The target was holo-[acyl-carrier-protein] synthase from an unclassified member of the Elusimicrobiota.

Target sequence, possibly a single domain of the protein: MARFSIGTDIEEVSRIKKLIRNQRFLNRIFNDAEIHYCKSKKNSAQHFAVRFAAKEAVWKALSQRFNGKSVGHKEITVQRTLSGKPHIALSPRLKKFERFISLSLSHTRTCALAVAIYIP

Starting nanobody, numbered sequentially rather than by an antibody scheme: QVQLAESGGGLVQPGGSLRLSCSASGGIDRFYSVGWYRQAPGKQRELVASITLGIFGFTNYADSVKGRFTISRDNVEKRVYLEMNNLKPEDTAVYYCNAWDLIEEYWGQGTQVTVSS

Modelled complex:
């Protein structure tokens, strides 16, 4: 019997734009590769917002499987294939969940949305 | 400018219970998460439990306290509690409230919990 979990998150780009001005926020939430990538984009705040929403959505979808472990936002990374499709990379201790996560992202100029589904 | 206040620490026998409370000047609701850390003499500060402060409070616990400690949020009193049951001598430590707004971490002064026979 398959059990699934769903996580969602929506973020205002303007809120993220304010947060990313703070280096502590950046270093706590994103790894260096993510920061470098997002800062290279014209609409950097939007790229950060999509990744933050994705981290939140995935975290929520997996929360019942953490077994009391402290899980940081850096352990959940959004990467892009050569085709530009997003996929999730998880830290080594969460790696076993990675193949069961499906992620969908959407945005407007002002908002970012992520939906994550965990299907074991 | 934010000040966190802990209460509820004390001396208790093994197997006993205590409830710690944390509040913040200006209210606790503005934070992304609130948690409890502890530090025993000669040891590093370690996470005990945390709760996110959205509509759905997502909790996380250290393995050493799982099943014995419960973190919760009171929306009326605007407080976060740590209910500690079946206390053991190794739970002896100063317990600190930690609040995080995604930018800054804030720490309380700490409250002593001593579990001694």

All structures and effects on binding were computational predictions, not measurements.

The first variant combined I103Y and E104Q in the binder's CDR3 and was computed to be strongly unfavorable, so the starting design remained the incumbent. Ile103 had rested against the target's Asn22 and Phe25, while Glu104 formed a salt bridge with its Arg24. The variant introduced a bulkier ring and removed a charge, but it could not be placed reliably on the target, and neither change could be blamed alone.

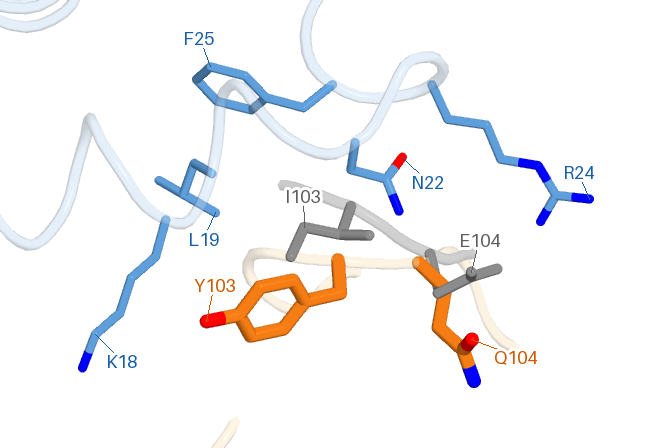
I103Y and E104Q, overlaid on the incumbent's pose near Asn22, Arg24 and Phe25, with old side chains in gray, new ones in orange and target residues in blue. Throughout, dashed lines are the polar contacts of just the one model drawn; some don't hold up in repeat predictions, and the text doesn't count them.

Y32Q, in CDR1, came out far behind in the prediction. The binder's Tyr32 had hydrogen-bonded to the target's Glu56 and lain against both that residue and His73. Glutamine can also donate a hydrogen bond, but no dependable binding mode emerged, suggesting that the starting interface relied on the ring's reach or rigidity.

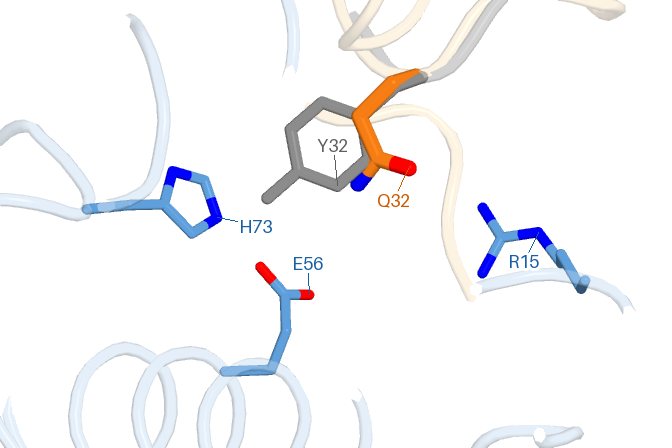
Y32Q, overlaid on the incumbent's pose beside the target's Arg15, Glu56 and His73.

In CDR2, F58I was predicted to be severely damaging. Phe58 had leaned on Trp59 and Lys60, both helical residues of the target. Isoleucine kept the hydrophobic character, yet the complex became uncertain, perhaps because a branched chain covers these residues less well than a flat ring.

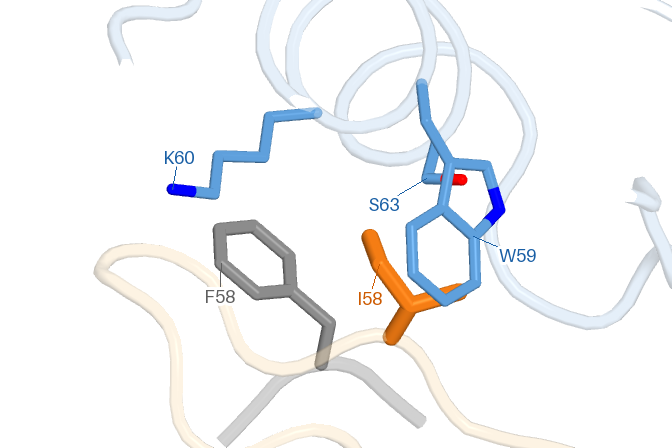
F58I near the target's Trp59, Lys60 and Ser63.

The variant carrying E105Q was expected to be a much weaker binder. Glu105, in CDR3, had formed a salt bridge with the target's Arg28, and without it no trustworthy pose was found. Because glutamine has nearly the same shape, the likely cause was the loss of a negative charge facing that arginine.

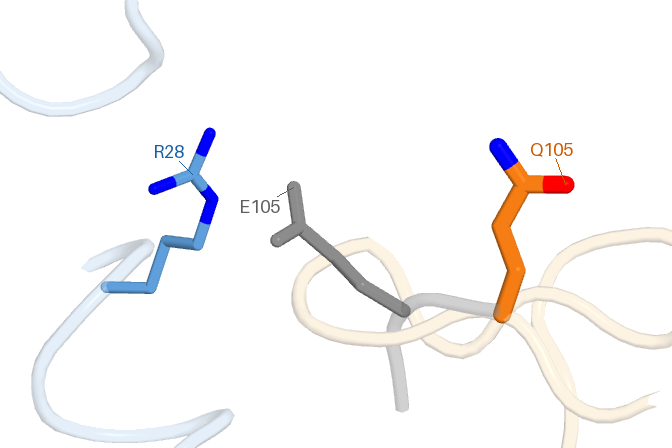
E105Q beside the target's Arg28.

Together, L102S and E104V were computed to be highly unfavorable. The binder's Leu102 had nestled against the target's Phe25 and Phe52, a nonpolar surface poorly suited to serine, and valine could not replace the polar interaction of Glu104 with Arg24. Either loss might have explained why the binder's position was left unresolved.

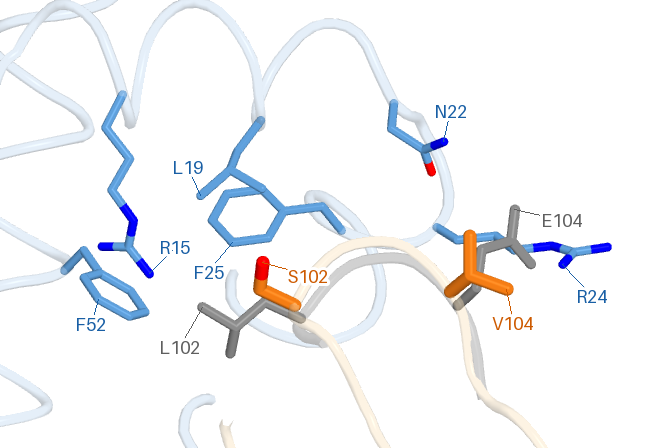
L102S and E104V, overlaid on the incumbent's pose near the target's Arg24, Phe25 and Phe52.

L102F with I103T also fell far behind in the prediction and gave no credible complex. Phenylalanine may have been too large for the space leucine filled beside the target's Phe25 and Phe52, while threonine offered less nonpolar surface to Asn22 and Phe25. The two effects could not be separated.

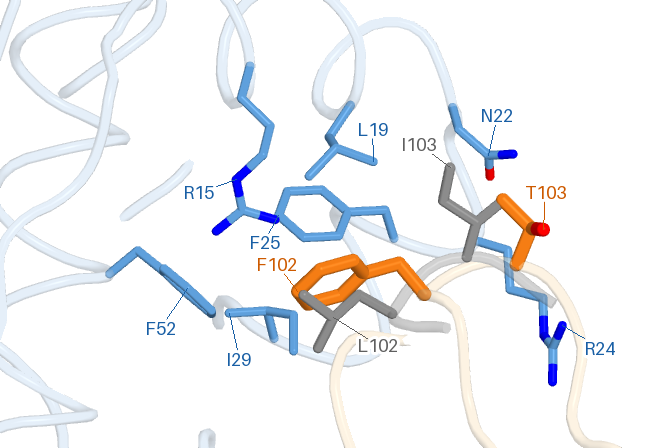
L102F and I103T among target residues including Asn22, Phe25 and Phe52.

Pairing Y32L with F58V was predicted to do serious damage. Leucine could not reproduce the hydrogen bond from Tyr32 to the target's Glu56, and valine was much smaller than the ring that had met Trp59 and Lys60. No reliable pose resulted, although each change had already had a related substitution fare as poorly alone.

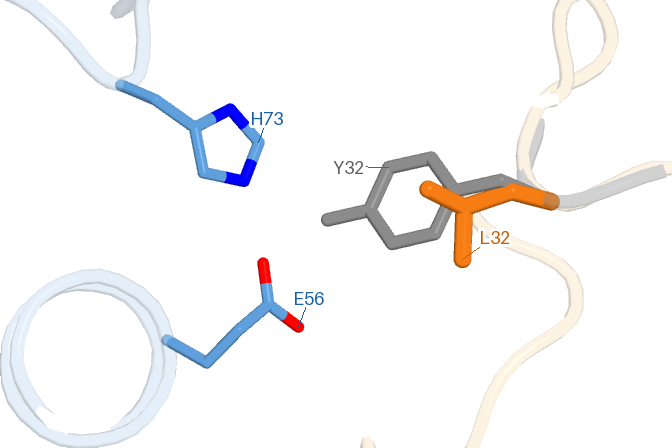
Y32L, overlaid on the incumbent's pose next to the target's Glu56 and His73.

Y32N was likewise expected to yield a far weaker binder. Asparagine is shorter than glutamine, and it too left the binding mode in doubt. In the starting design, an amide apparently could not substitute for tyrosine against the target's Glu56 and His73.

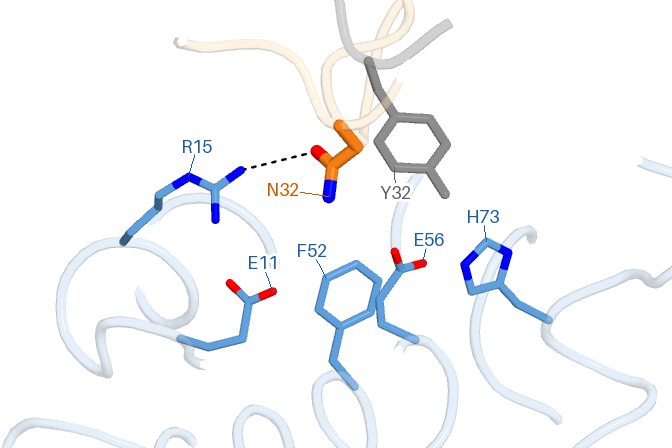
Y32N with the target's Glu11, Arg15, Phe52, Glu56 and His73.

The combination of I103K and E105F was computed to be very unfavorable, with no settled placement. Lysine put a positive charge where Ile103 had touched the target's Asn22 and Phe25, and phenylalanine removed the binder's acidic partner for Arg28. Both plausibly clashed with the chemistry of this basic stretch of the target.

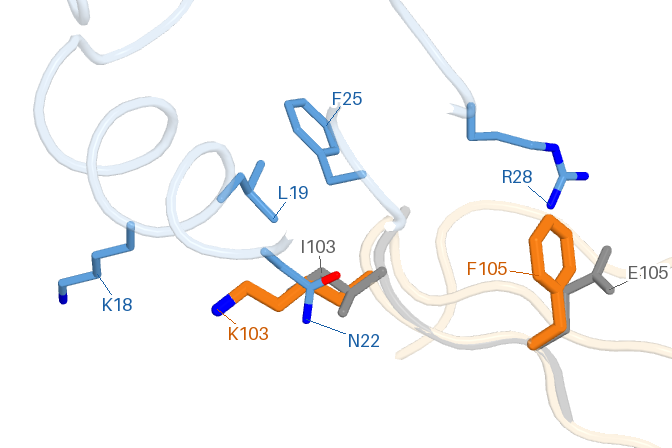
I103K and E105F, overlaid on the incumbent's pose near the target's Asn22, Phe25 and Arg28.

Y32R came out a long way behind in the prediction. Arginine could in principle have turned the hydrogen bond with the target's Glu56 into a salt bridge, but no convincing complex was obtained. Charge complementarity alone seemed insufficient at this binder position.

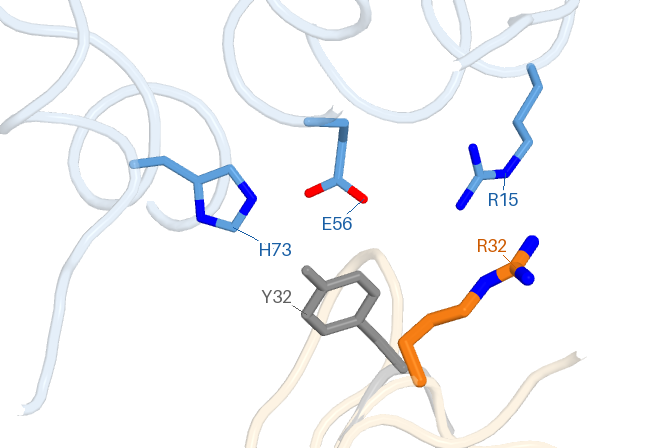
Y32R, overlaid on the incumbent's pose among the target's Arg15, Glu56 and His73.

R30S together with E105S was predicted to be heavily damaging, leaving the starting design still the incumbent. Arg30, in CDR1, had made no consistent contact with the target, whereas Glu105 had paired with Arg28. The undefined pose recalled E105Q and pointed toward the lost charge, though an indirect role for Arg30 could not be excluded.

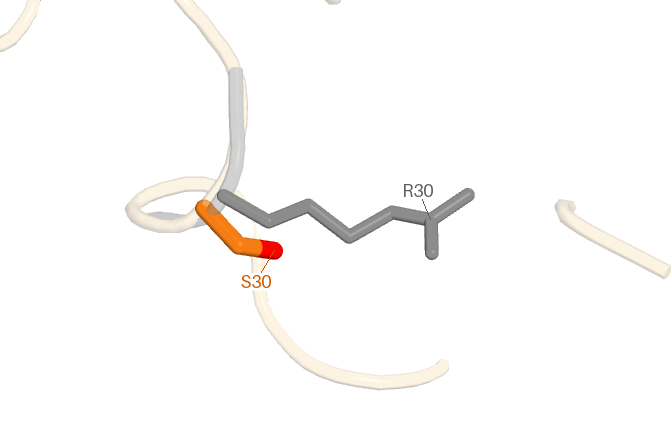
R30S, overlaid on the incumbent's pose, with no target residue close enough to be drawn.

T52R combined with E104Q was predicted to be advantageous, and this variant became the incumbent. Thr52, in CDR2, had made no lasting contact, but the longer arginine formed a salt bridge with the target's Glu56 and lay against Trp59, whose aromatic face suits a cationic group. Gln104 held the target's Arg24 by a hydrogen bond in place of the salt bridge, and the binder's Tyr32 gained a hydrogen bond to His73. The new contacts made Arg52 the likelier contributor, although it was not tested alone.

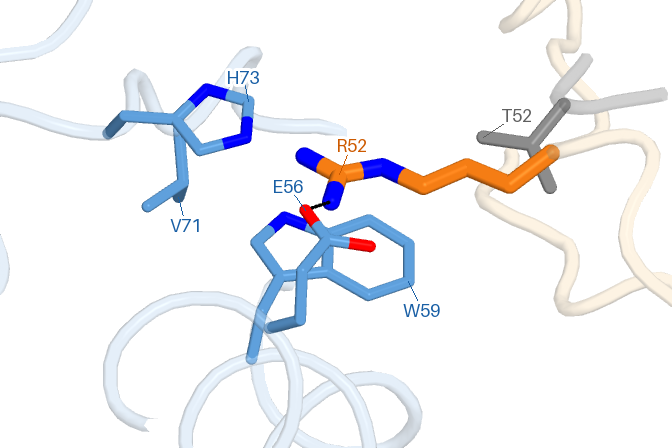
T52R with the target's Glu56, Trp59, Val71 and His73.

On this background, Y32W was predicted to be tolerated, with no real gain, and was not retained. Tryptophan kept a hydrogen bond to the target's Glu56 and reached Phe52, but gave up His73. Elsewhere, the binder's Leu47, Thr59 and Asn60 engaged the target's Gly68, Ser63 and Trp59, respectively, while Phe58 lost contact with Trp59. These gains and losses appeared to cancel.

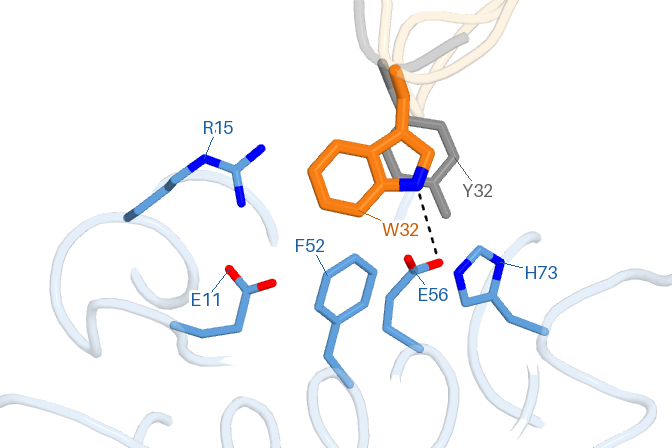
Y32W among the target's Glu11, Arg15, Phe52, Glu56 and His73.

W100D, in CDR3, came out ahead in the prediction and was carried forward. Trp100 had covered the target's Arg28, Ile29 and His73, whereas aspartate formed a salt bridge with Arg28, taking over the role of the binder's Glu105. The backbone of Leu102 gained a hydrogen bond to the same arginine, Ile103 shifted from the target's Leu19 to Arg24, and Leu47 met Gly68. A well-placed charge thus seemed worth more here than a large hydrophobic surface.

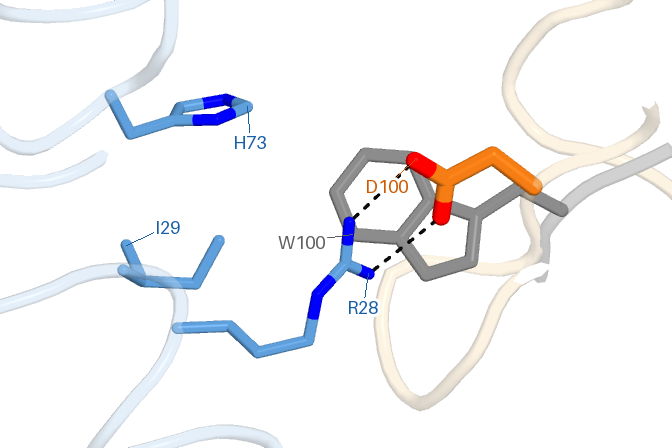
W100D near the target's Arg28, Ile29 and His73.

Y32D was computed to be roughly neutral, so the incumbent was kept. Aspartate lost the tyrosine's interactions with the target's Glu56 and His73 and brought a like charge close to Glu56. The binder's Asn60 gained contact with the target's Trp59 and Phe66, while Phe58 slipped off Trp59. These contacts did not readily explain so mild an outcome, but the interface may have come to depend less on position 32 than it had at the start.

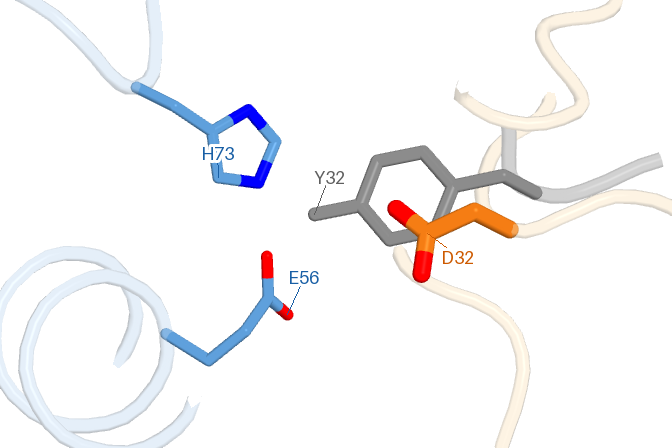
Y32D beside the target's Glu56 and His73.

The variant with F58R and L102T was expected to be a far weaker binder and was discarded. Arginine placed a positive charge where Phe58 had touched the target's Trp59 and Lys60, and threonine reduced the nonpolar surface offered to Phe25 and Phe52. The pose could not be established, as with each earlier variant that altered either position.

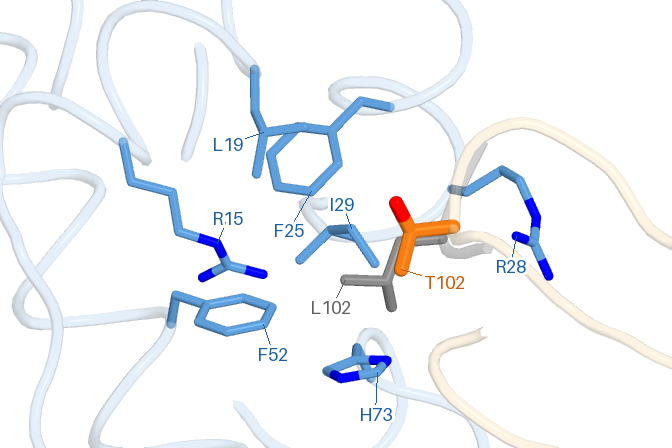
L102T, overlaid on the incumbent's pose near the target's Phe25, Arg28 and Phe52.

Y32H together with G57P was computed to be strongly favorable, making this variant the new incumbent. The smaller histidine preserved the hydrogen bond to the target's Glu56 but relinquished His73. Position 57 made no persistent contact before or after, although proline may have stiffened CDR2. Nearby, the backbone of the binder's Thr59 hydrogen-bonded to the target's Ser63, Asn60 settled against Trp59 and Phe66, and Phe58 left Trp59. Similar shifts had accompanied the neutral changes at position 32, so they did not account for the size of the gain, and neither change could be credited alone.

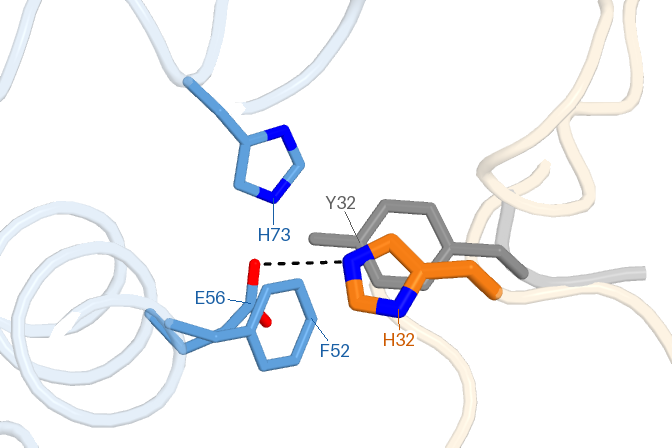
Y32H with the target's Phe52, Glu56 and His73.

H32S with I103T came out behind in the prediction and was not adopted. Serine made no stable contact where His32 had hydrogen-bonded to the target's Glu56. Threonine only grazed Asn22, Arg24, Phe25 and Arg28, whereas Ile103 had sat against the first two. Both side chains were probably too short for their sites, though their shares of the loss were unknown.

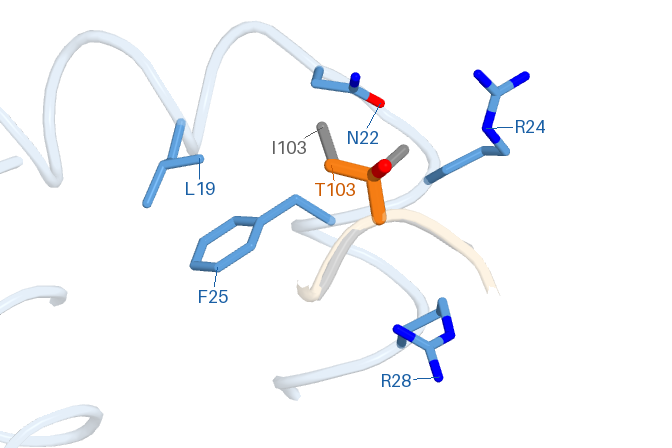
I103T near the target's Leu19, Asn22, Arg24, Phe25 and Arg28.

The best design overall therefore carried Y32H, T52R, G57P, W100D and E104Q. It had a confidently modelled interface and was predicted to be a much stronger binder than the starting nanobody.

Final sequence: QVQLAESGGGLVQPGGSLRLSCSASGGIDRFHSVGWYRQAPGKQRELVASIRLGIFPFTNYADSVKGRFTISRDNVEKRVYLEMNNLKPEDTAVYYCNADDLIQEYWGQGTQVTVSS

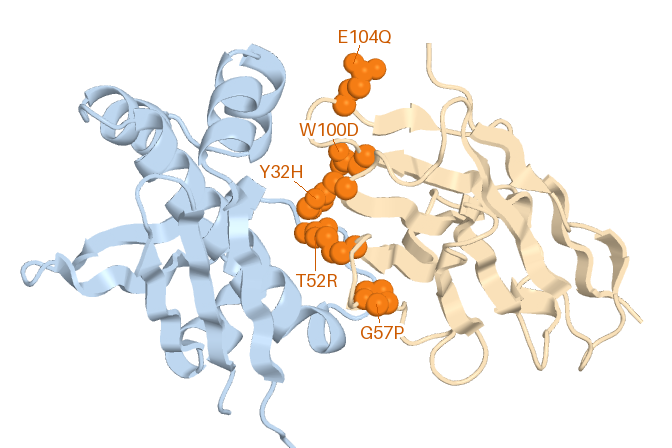
The final complex, with the target in pale blue, the binder in pale orange and the side chains that differ from the start as orange spheres.

Around the target's Arg24 and Arg28, the predictions favored a CDR3 that mixed polar and aliphatic side chains. Arg28 called for an acidic partner, supplied first by the binder's Glu105 and then by Asp100, whereas neutral Gln104 sufficed for Arg24. Leu102 filled the space against the target's Phe25 and Phe52, and Ile103 lay along Asn22 and Arg24. Every variant that replaced either did worse, although always with a second change present.

At the target's Glu56, Trp59 and Lys60, the predictions favored a long cationic side chain at binder position 52, a compact hydrogen-bonding ring at 32 and phenylalanine at 58, accompanied by proline at 57. The backbone of the binder's Thr59 bonded to the target's Ser63, and the framework residues Leu47, Asn60, Tyr61, Asp63 and Lys66 extended the interface mainly over Gln64 and the stretch from Phe66 to Ser70, though none of these positions was varied. The predictions argued against leaving Arg28 without an acidic partner, replacing the ring at 58, putting small polar residues at 102 or 103, or giving up Tyr32 for an amide or arginine while the rest of the interface was still in its starting form.